# Reshaping a nanobody's interface with a THAP-type domain protein

The target is a THAP-type domain-containing protein from the TACK group of archaea, and the sequence used may be just one domain of it. Its binding site combines a short strand with helices rich in aromatic and basic side chains.

Target sequence: MGKISKGVTCSIKDCNEQAVRSISREEFEKSKSGLALKEDVKGRVYLCKKHYNEYKKAYRKNVWSLERFSR

The binder is a 121-residue nanobody, starting from: QVQLVESGGGLVQPGGSLRLSCAASGITIYDNSIGWYRQAPGKQRELVARSYDEDEYFYADSVKGRFTISRDNDKSTVYLQMNSLKPEDTAVYYCNIRYFDGDIGSARESWGQGTQVTVSS

Folding the sequences together gives this model.
């Protein structure tokens, strides 16, 4: 499971950039990035470089940072 | 595959110093979050220090001013300099890396096997 086919566009609303990564919708939503998905998105979320970086930043802040507060 | 190997643990007297090393293979550490945790017998594993990137760090209150985390990106190695060691620092120290899989993008976490630090007179 690796490369995204050419022509696959980013799943973020109003974005038409080439996707460079895919993640499950569950992992995307867990990040709580605030990014809105296109209406036709199902179980896989495809992200361009910019939105993948935003997803990663949100995941670090909202998932891994919260881990520091649990015992 | 990602592997972490800790080294530099040992027996030291109170007030002494040790430098722990965590060598990563199968991944570069450049953009990844790497930290040190410790677990004393009968206690839960606790976060000691973490380097989120070149400029962001965390230290537990119990080690602030005594421990320093640093990186050598060229060697894919993270260090924990431990000064003014106390008996309560006795624990197995584990290195941890948090990264995103380059192929599928999923969040991943990996642990080393641990290195024993014993502070005793």
């Amino acid at each position: 499971m690796g490369k995204i086919s050419k022509g696959v566009t980013c799943s973020i609303k109003d974005c038409n950039e080439q996707a460079v990564r895919s993640i499950s919708r569950e992992e995307f939503e867990k990040s709580k990035s605030g990014l809105a998905l296109k209406e036709d998105v199902k179980g896989r979320v495809y992200l361009c470089k910019k939105h993948y970086n935003e997803y990663k930043k949100a995941y670090r802040k909202n998932v891994w940072s919260l881990e520091r507060f649990s015992r | 595959q990602v592997q972490l190997v800790e080294s530099g643990g040992g027996l030291v007297q109170p007030g002494g110093s040790l430098r722990l090393s965590c060598a990563a293979s199968g991944i570069t550490i450049y953009d990844n979050s790497i930290g040190w945790y410790r677990q004393a017998p009968g206690k839960q594993r606790e976060l000691v220090a973490r380097s989120y990137d070149e400029d962001e760090y965390f230290y537990a209150d119990s080690v602030k001013g005594r421990f320093t985390i640093s990186r050598d990106n060229d060697k894919s190695t993270v260090y924990l300099q431990m000064n003014s060691l106390k008996p309560e620092d006795t624990a197995v120290y584990y290195c941890n890396i948090r990264y995103f899989d380059g192929d599928i993008g999923s969040a991943r976490e990996s642990w080393g096997q641990g290195t024993q630090v014993t502070v005793s007179s």

Numbering runs sequentially along each chain, without an antibody scheme. All structures and binding effects here come from computation, with no experiment behind them. Each round makes two changes to the nanobody and compares the result with the running best, initially the starting design.

## Round 1

In CDR3, the changes are Phe100 to Ile and Gly102 to Asp. Phe100 packs against target Tyr55, Lys56, Tyr59, Arg60 and Trp64, while the backbone of Gly102 hydrogen-bonds to target Arg21.

Computed binding goes down, and no reliable pose emerges. Isoleucine may fill the phenyl ring's space poorly, though the aspartate could also be responsible.

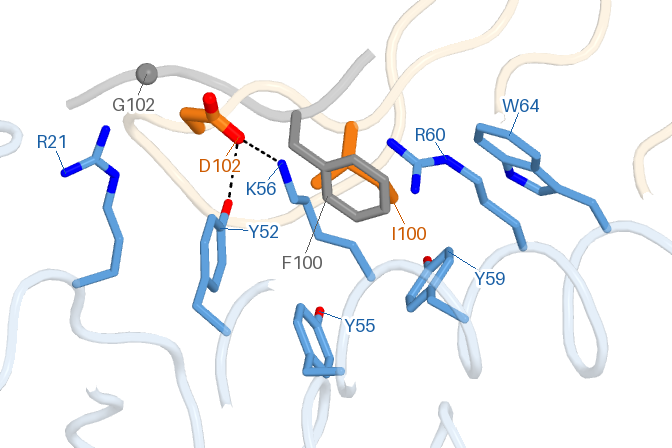
Phe100 to Ile and Gly102 to Asp near target Arg21, Tyr59 and Trp64, with old side chains gray, new ones orange and target residues blue. The close-ups each come from a single predicted structure, whose polar contacts are dashed; the text follows the consensus of the predictions, so the two can differ.

## Round 2

This round tries Phe58 to Leu in CDR2 and Ile104 to Tyr in CDR3. Phe58 only grazes target Arg68, as Ile104 does target Ser22 and Ile23.

The prediction is about level, so neither change is kept. Leu58 packs on target Glu67, binder Tyr52 hydrogen-bonds to that glutamate, and Tyr104 forms a backbone-to-backbone hydrogen bond with target Ser22. New contacts evidently need not bring a gain.

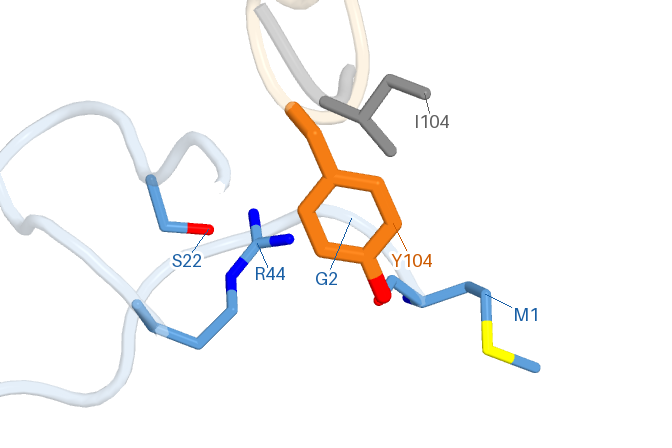
Ile104 to Tyr, with target Met1, Gly2, Ser22 and Arg44.

## Round 3

Two tyrosines enter CDR3: Phe100 to Tyr and Gly105 to Tyr. The first adds a hydroxyl to the ring lying against the target's helical face. The second replaces a glycine whose backbone hydrogen-bonds to target Tyr52.

The modelled interface deteriorates, leaving the placement uncertain. The hydroxyl may be awkward to bury, or position 105 may lack room for a ring.

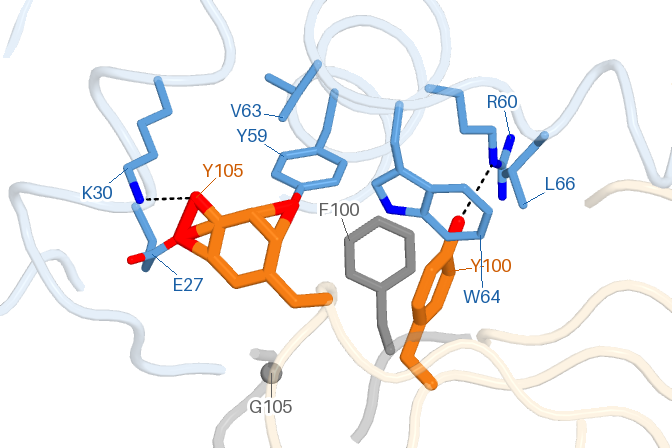
Phe100 to Tyr and Gly105 to Tyr, with target residues including Tyr59, Arg60 and Trp64.

## Round 4

Phe100 to Tyr is now paired with Arg98 to Val, also in CDR3. Arg98 packs on target Trp64 and forms a salt bridge with target Glu67.

This variant comes out behind in the prediction, without a dependable pose. Valine cannot make the salt bridge, but Tyr100 is common to this setback and the previous one and might explain both.

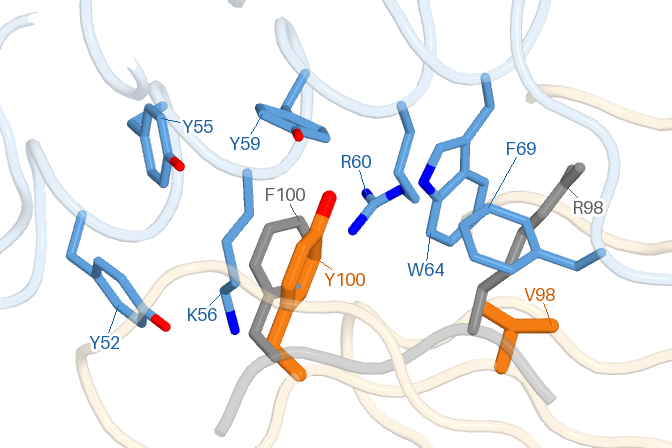
Phe100 to Tyr and Arg98 to Val, with target residues including Tyr59, Trp64 and Phe69.

## Round 5

Two CDR3 acids are replaced: Asp101 to Pro and Glu109 to Tyr. Asp101 brushes target Arg21 and Tyr52, and Glu109 has no lasting contact.

The pair is predicted to destabilize the complex, and no pose is trustworthy. Such sparse contacts do not explain this, although proline could distort the loop next to Phe100.

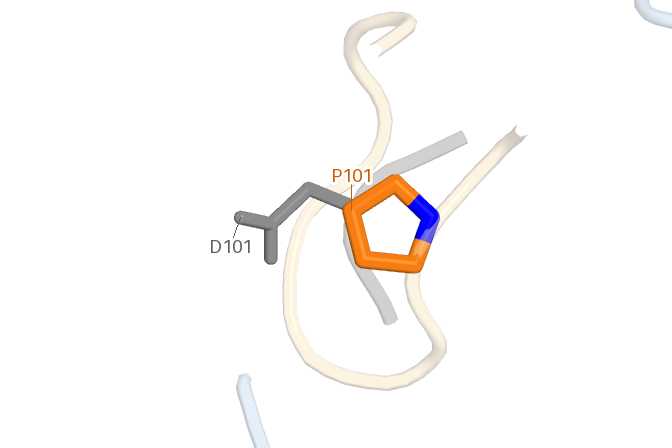
Asp101 to Pro, with no target residue near enough to be drawn.

## Round 6

The changes are Asp53 to Tyr in CDR2 and Ile104 to Asn. Asp53 makes no consistent contact, and Ile104 lies at the edge of target Ser22 and Ile23.

Computed binding goes up, and both changes enter the running best. Tyr53 packs on target Arg60, while Asn104 only skims target Met1 and the strand. An aromatic ring against arginine is a plausible source of the gain, though neither change is tested alone.

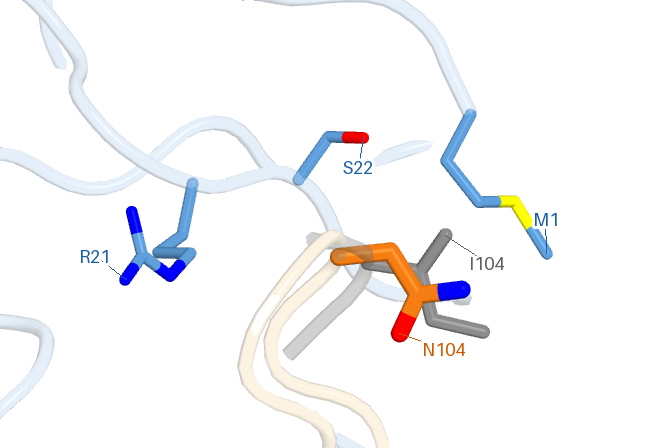
Ile104 to Asn, with target Met1, Arg21 and Ser22.

## Round 7

Next come Arg50 to Tyr in CDR2 and Ala107 to Ile in CDR3. Arg50 now forms a salt bridge with target Glu67, and Ala107 rests against target Tyr59 and Trp64.

The variant is far inferior by the score and cannot be placed with confidence. Tyrosine gives up the charge pairing, and isoleucine may crowd rings that a methyl group fits against.

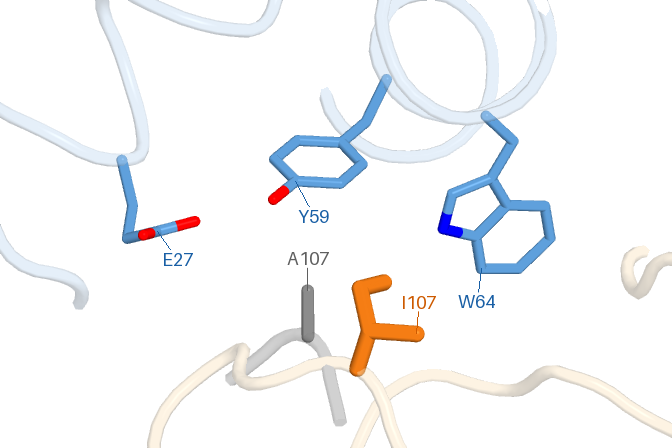
Ala107 to Ile, with target Glu27, Tyr59 and Trp64.

## Round 8

Arg98 to Phe accompanies Gly105 to Tyr. Arg98 packs on target Trp64, hydrogen-bonds to its backbone and pairs with target Glu67. Gly105 retains its bond to target Tyr52.

Computed binding goes down sharply, with no credible pose. Phenylalanine cannot reproduce arginine's polar bonds, and either new ring may be too bulky.

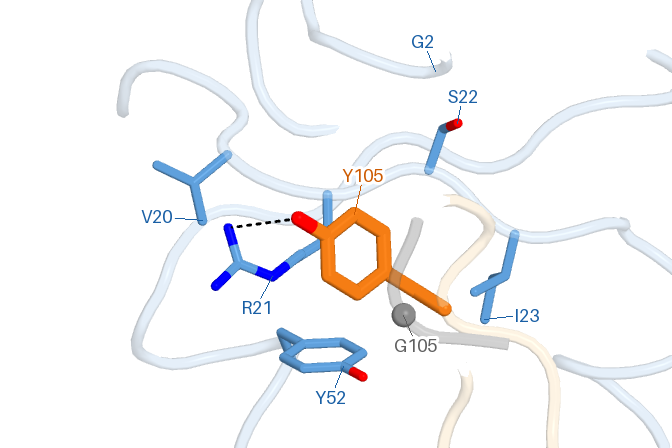
Gly105 to Tyr, with target residues including Arg21, Ser22, Ile23 and Tyr52.

## Round 9

The binder's own Tyr52 to Ala, in CDR2, is combined with Asp103 to Glu in CDR3. This tyrosine packs on and hydrogen-bonds to target Arg68, while Asp103 lies against target Met1.

The score hardly moves, and the running best stands. Glu103 keeps the Met1 contact, Ala52 has no steady partner, and framework Leu47 loses its packing on target Glu67. The tyrosine's contacts thus appear dispensable.

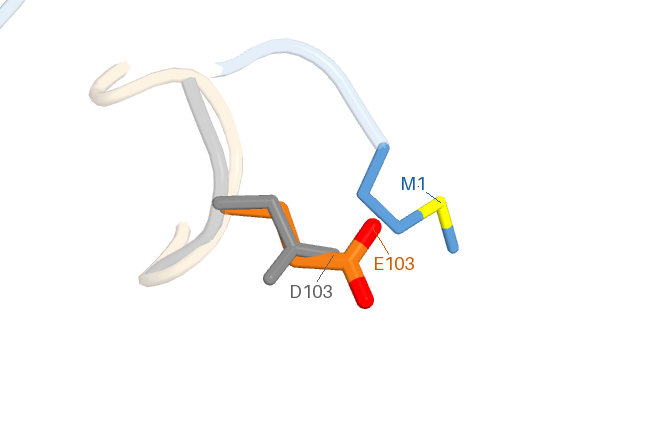
Asp103 to Glu, with target Met1.

## Round 10

Binder Tyr52 to Gly is tried with Arg98 to Lys. The old residues engage target Arg68 and target Trp64 and Glu67, respectively.

The modelled interface improves, and this becomes the running best. Lys98 still packs on Trp64 but lacks arginine's polar bonds, and Gly52 just reaches target Leu66. The pose shifts, breaking the salt bridges from binder Arg50 to Glu67 and binder Glu56 to Arg68. Binder Leu47 now packs on target Phe69, and Arg50 on Leu66, suggesting that nonpolar packing more than repays the lost charge pairs.

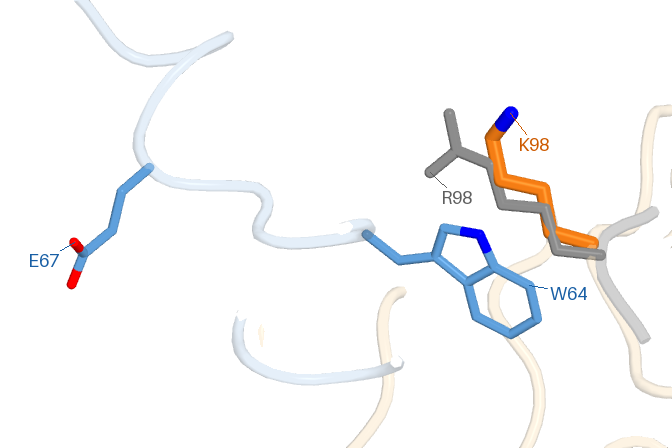
Arg98 to Lys, with target Trp64 and Glu67.

## Round 11

The changes are Glu54 to His in CDR2 and Phe100 to Leu. Glu54 lightly touches target Lys57, while Phe100 sits against target Lys56, Tyr59, Arg60 and Trp64.

The design falls far behind in the prediction, and its pose is unresolved. Leucine is hydrophobic but lacks the flat face that probably suits these neighbors. Losing an acid near lysine could contribute too.

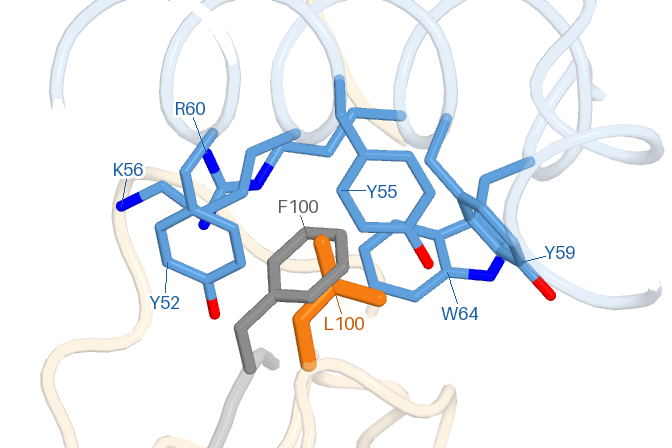
Phe100 to Leu, with target residues including Lys56, Tyr59, Arg60 and Trp64.

## Round 12

Tyr53 to Trp joins Phe100 to Met. Tyr53 packs on target Arg60 and Lys61 and hydrogen-bonds to the latter's backbone, while Phe100 holds its place by target Tyr59 and Trp64.

The modelled interface deteriorates badly. Trp53 keeps only Arg60, and Met100 packs on target Tyr55, Lys56, Tyr59 and Trp64. The pose moves, restoring the salt bridge from binder Glu56 to target Arg68 and bringing binder Phe58 against that arginine. However, the packing on target Phe69 and Leu66 from Leu47 and Arg50 is lost, which may be the greater cost.

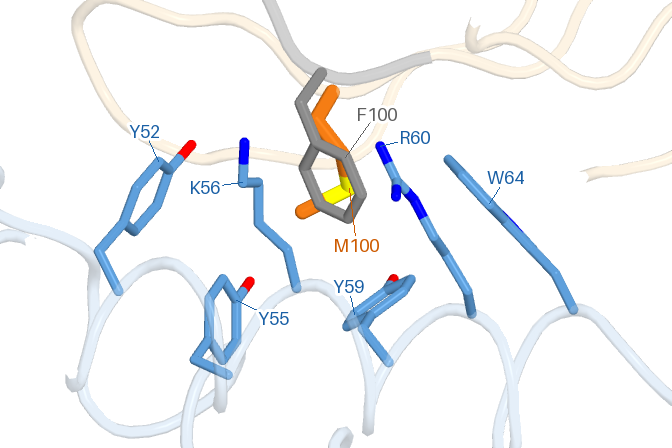
Phe100 to Met, with target residues including Tyr55, Lys56, Tyr59 and Trp64.

## Round 13

The same positions receive Tyr53 to Ser and Phe100 to Ile, replacing two rings that both touch target Arg60.

Computed binding goes down steeply, and no convincing pose forms. Serine is probably too short to reproduce tyrosine's contacts, and isoleucine again offers no aromatic surface.

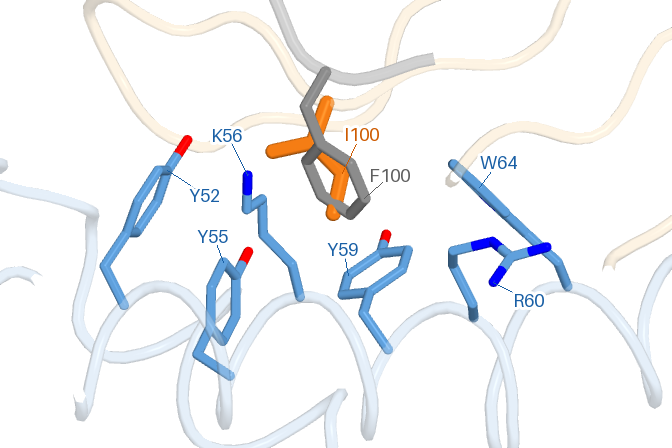
Phe100 to Ile, with target residues including Tyr59, Arg60 and Trp64.

## Round 14

Two valines are introduced: Lys98 to Val and Gly102 to Val. Lys98 packs on target Trp64, and Gly102 bonds to target Arg21 through its backbone.

The pair is predicted to stabilize the complex greatly, and both changes are carried forward. Val98 packs on target Trp64 and Phe69, while Val102 preserves the backbone bond. Binder Tyr53 gains contact with Trp64 and Leu47 with target Ser70, although binder Asp31 loses a backbone hydrogen bond to target Arg60.

A compact nonpolar group plausibly suits the two target rings, though Val102 may share the credit. In round 4, Val98 came with Tyr100 and replaced a salt bridge, which could explain the different result.

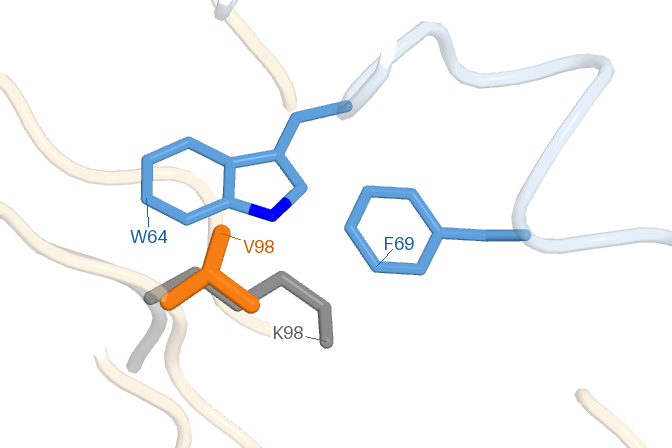
Lys98 to Val, with target Trp64 and Phe69.

## Round 15

Val98 to Arg restores the starting residue, alongside Phe100 to Ile. Both old residues touch target Trp64, and Val98 also meets target Phe69.

The result is much inferior by the score, with no settled pose. Arginine may no longer suit this aromatic setting, but Ile100 has accompanied predicted losses before.

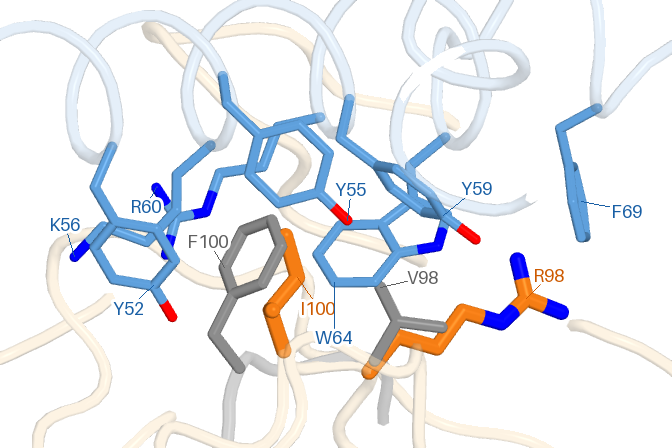
Phe100 to Ile and Val98 to Arg, with target residues including Tyr59, Trp64 and Phe69.

## Round 16

Glu56 to Phe in CDR2 comes with Val98 to Ile. Glu56 grazes target Leu66, while Val98 packs against target Trp64 and Phe69.

The pair is predicted to destabilize the complex severely, and the placement becomes doubtful. One extra carbon may overfill position 98, or the new ring at 56 may interfere.

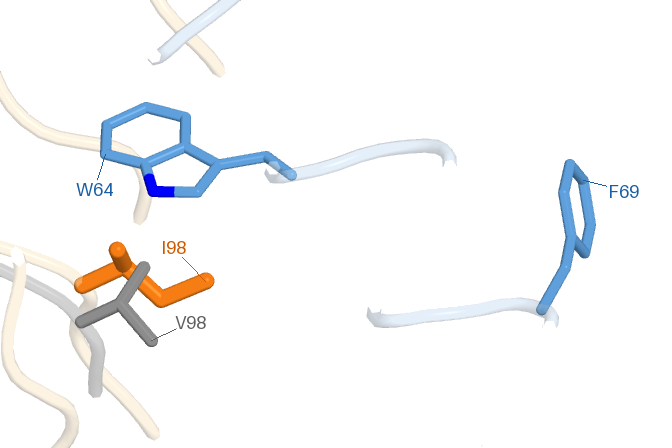
Val98 to Ile, with target Trp64 and Phe69.

## Round 17

The changes are Asn96 to Gly and Tyr99 to Trp, both in CDR3. Asn96 makes marginal contact with target Phe69, as Tyr99 does with target Trp64.

Computed binding goes down a long way, without a reliable pose. The contacts offer little explanation, but these residues may support the loop's shape.

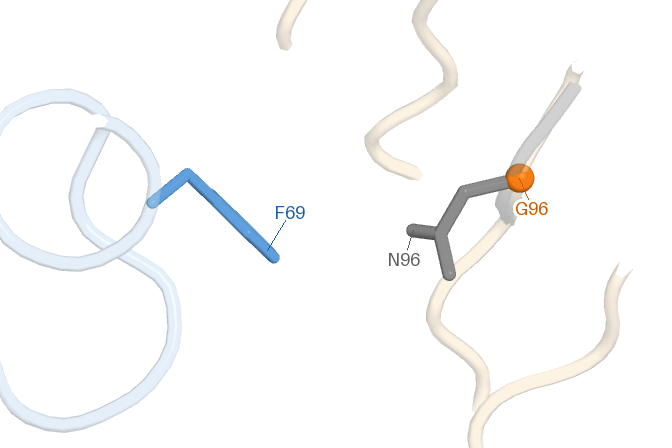
Asn96 to Gly near target Phe69, with the variant laid onto the earlier design's pose.

## What this target wants

The overall best is the round 14 design, which carries Tyr52 to Gly, Asp53 to Tyr, Arg98 to Val, Gly102 to Val and Ile104 to Asn. It comes out far ahead of the start in the prediction, with a confidently modelled interface.

Final sequence: QVQLVESGGGLVQPGGSLRLSCAASGITIYDNSIGWYRQAPGKQRELVARSGYEDEYFYADSVKGRFTISRDNDKSTVYLQMNSLKPEDTAVYYCNIVYFDVDNGSARESWGQGTQVTVSS

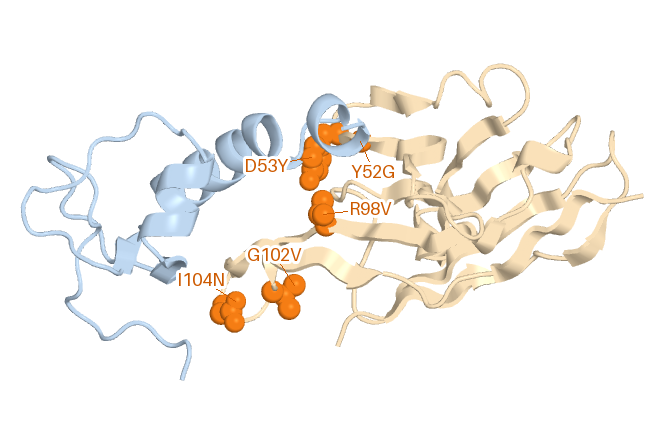
The final complex, with the target pale blue, the binder pale orange and side chains that differ from the start as orange spheres.

The predictions favor close packing around target Trp64: phenylalanine at binder position 100, tyrosine at 53, compact valine at 98 and small alanine at 107. Binder Leu47, Arg50 and Phe58 extend that surface across target Leu66, Phe69 and Ser70, in a pose reached with glycine at 52 and lysine at 98. Binder Val102 and Gly105 supply backbone hydrogen bonds to target Arg21 and Tyr52.

Because changes always come in pairs, single-position preferences remain inferences. Still, the predictions argue against replacing Phe100, since every variant that does so falls behind. They also caution against added bulk at 105 or 107, loosening the base of CDR3, and preserving salt bridges to target Glu67 and Arg68 at the expense of nonpolar packing.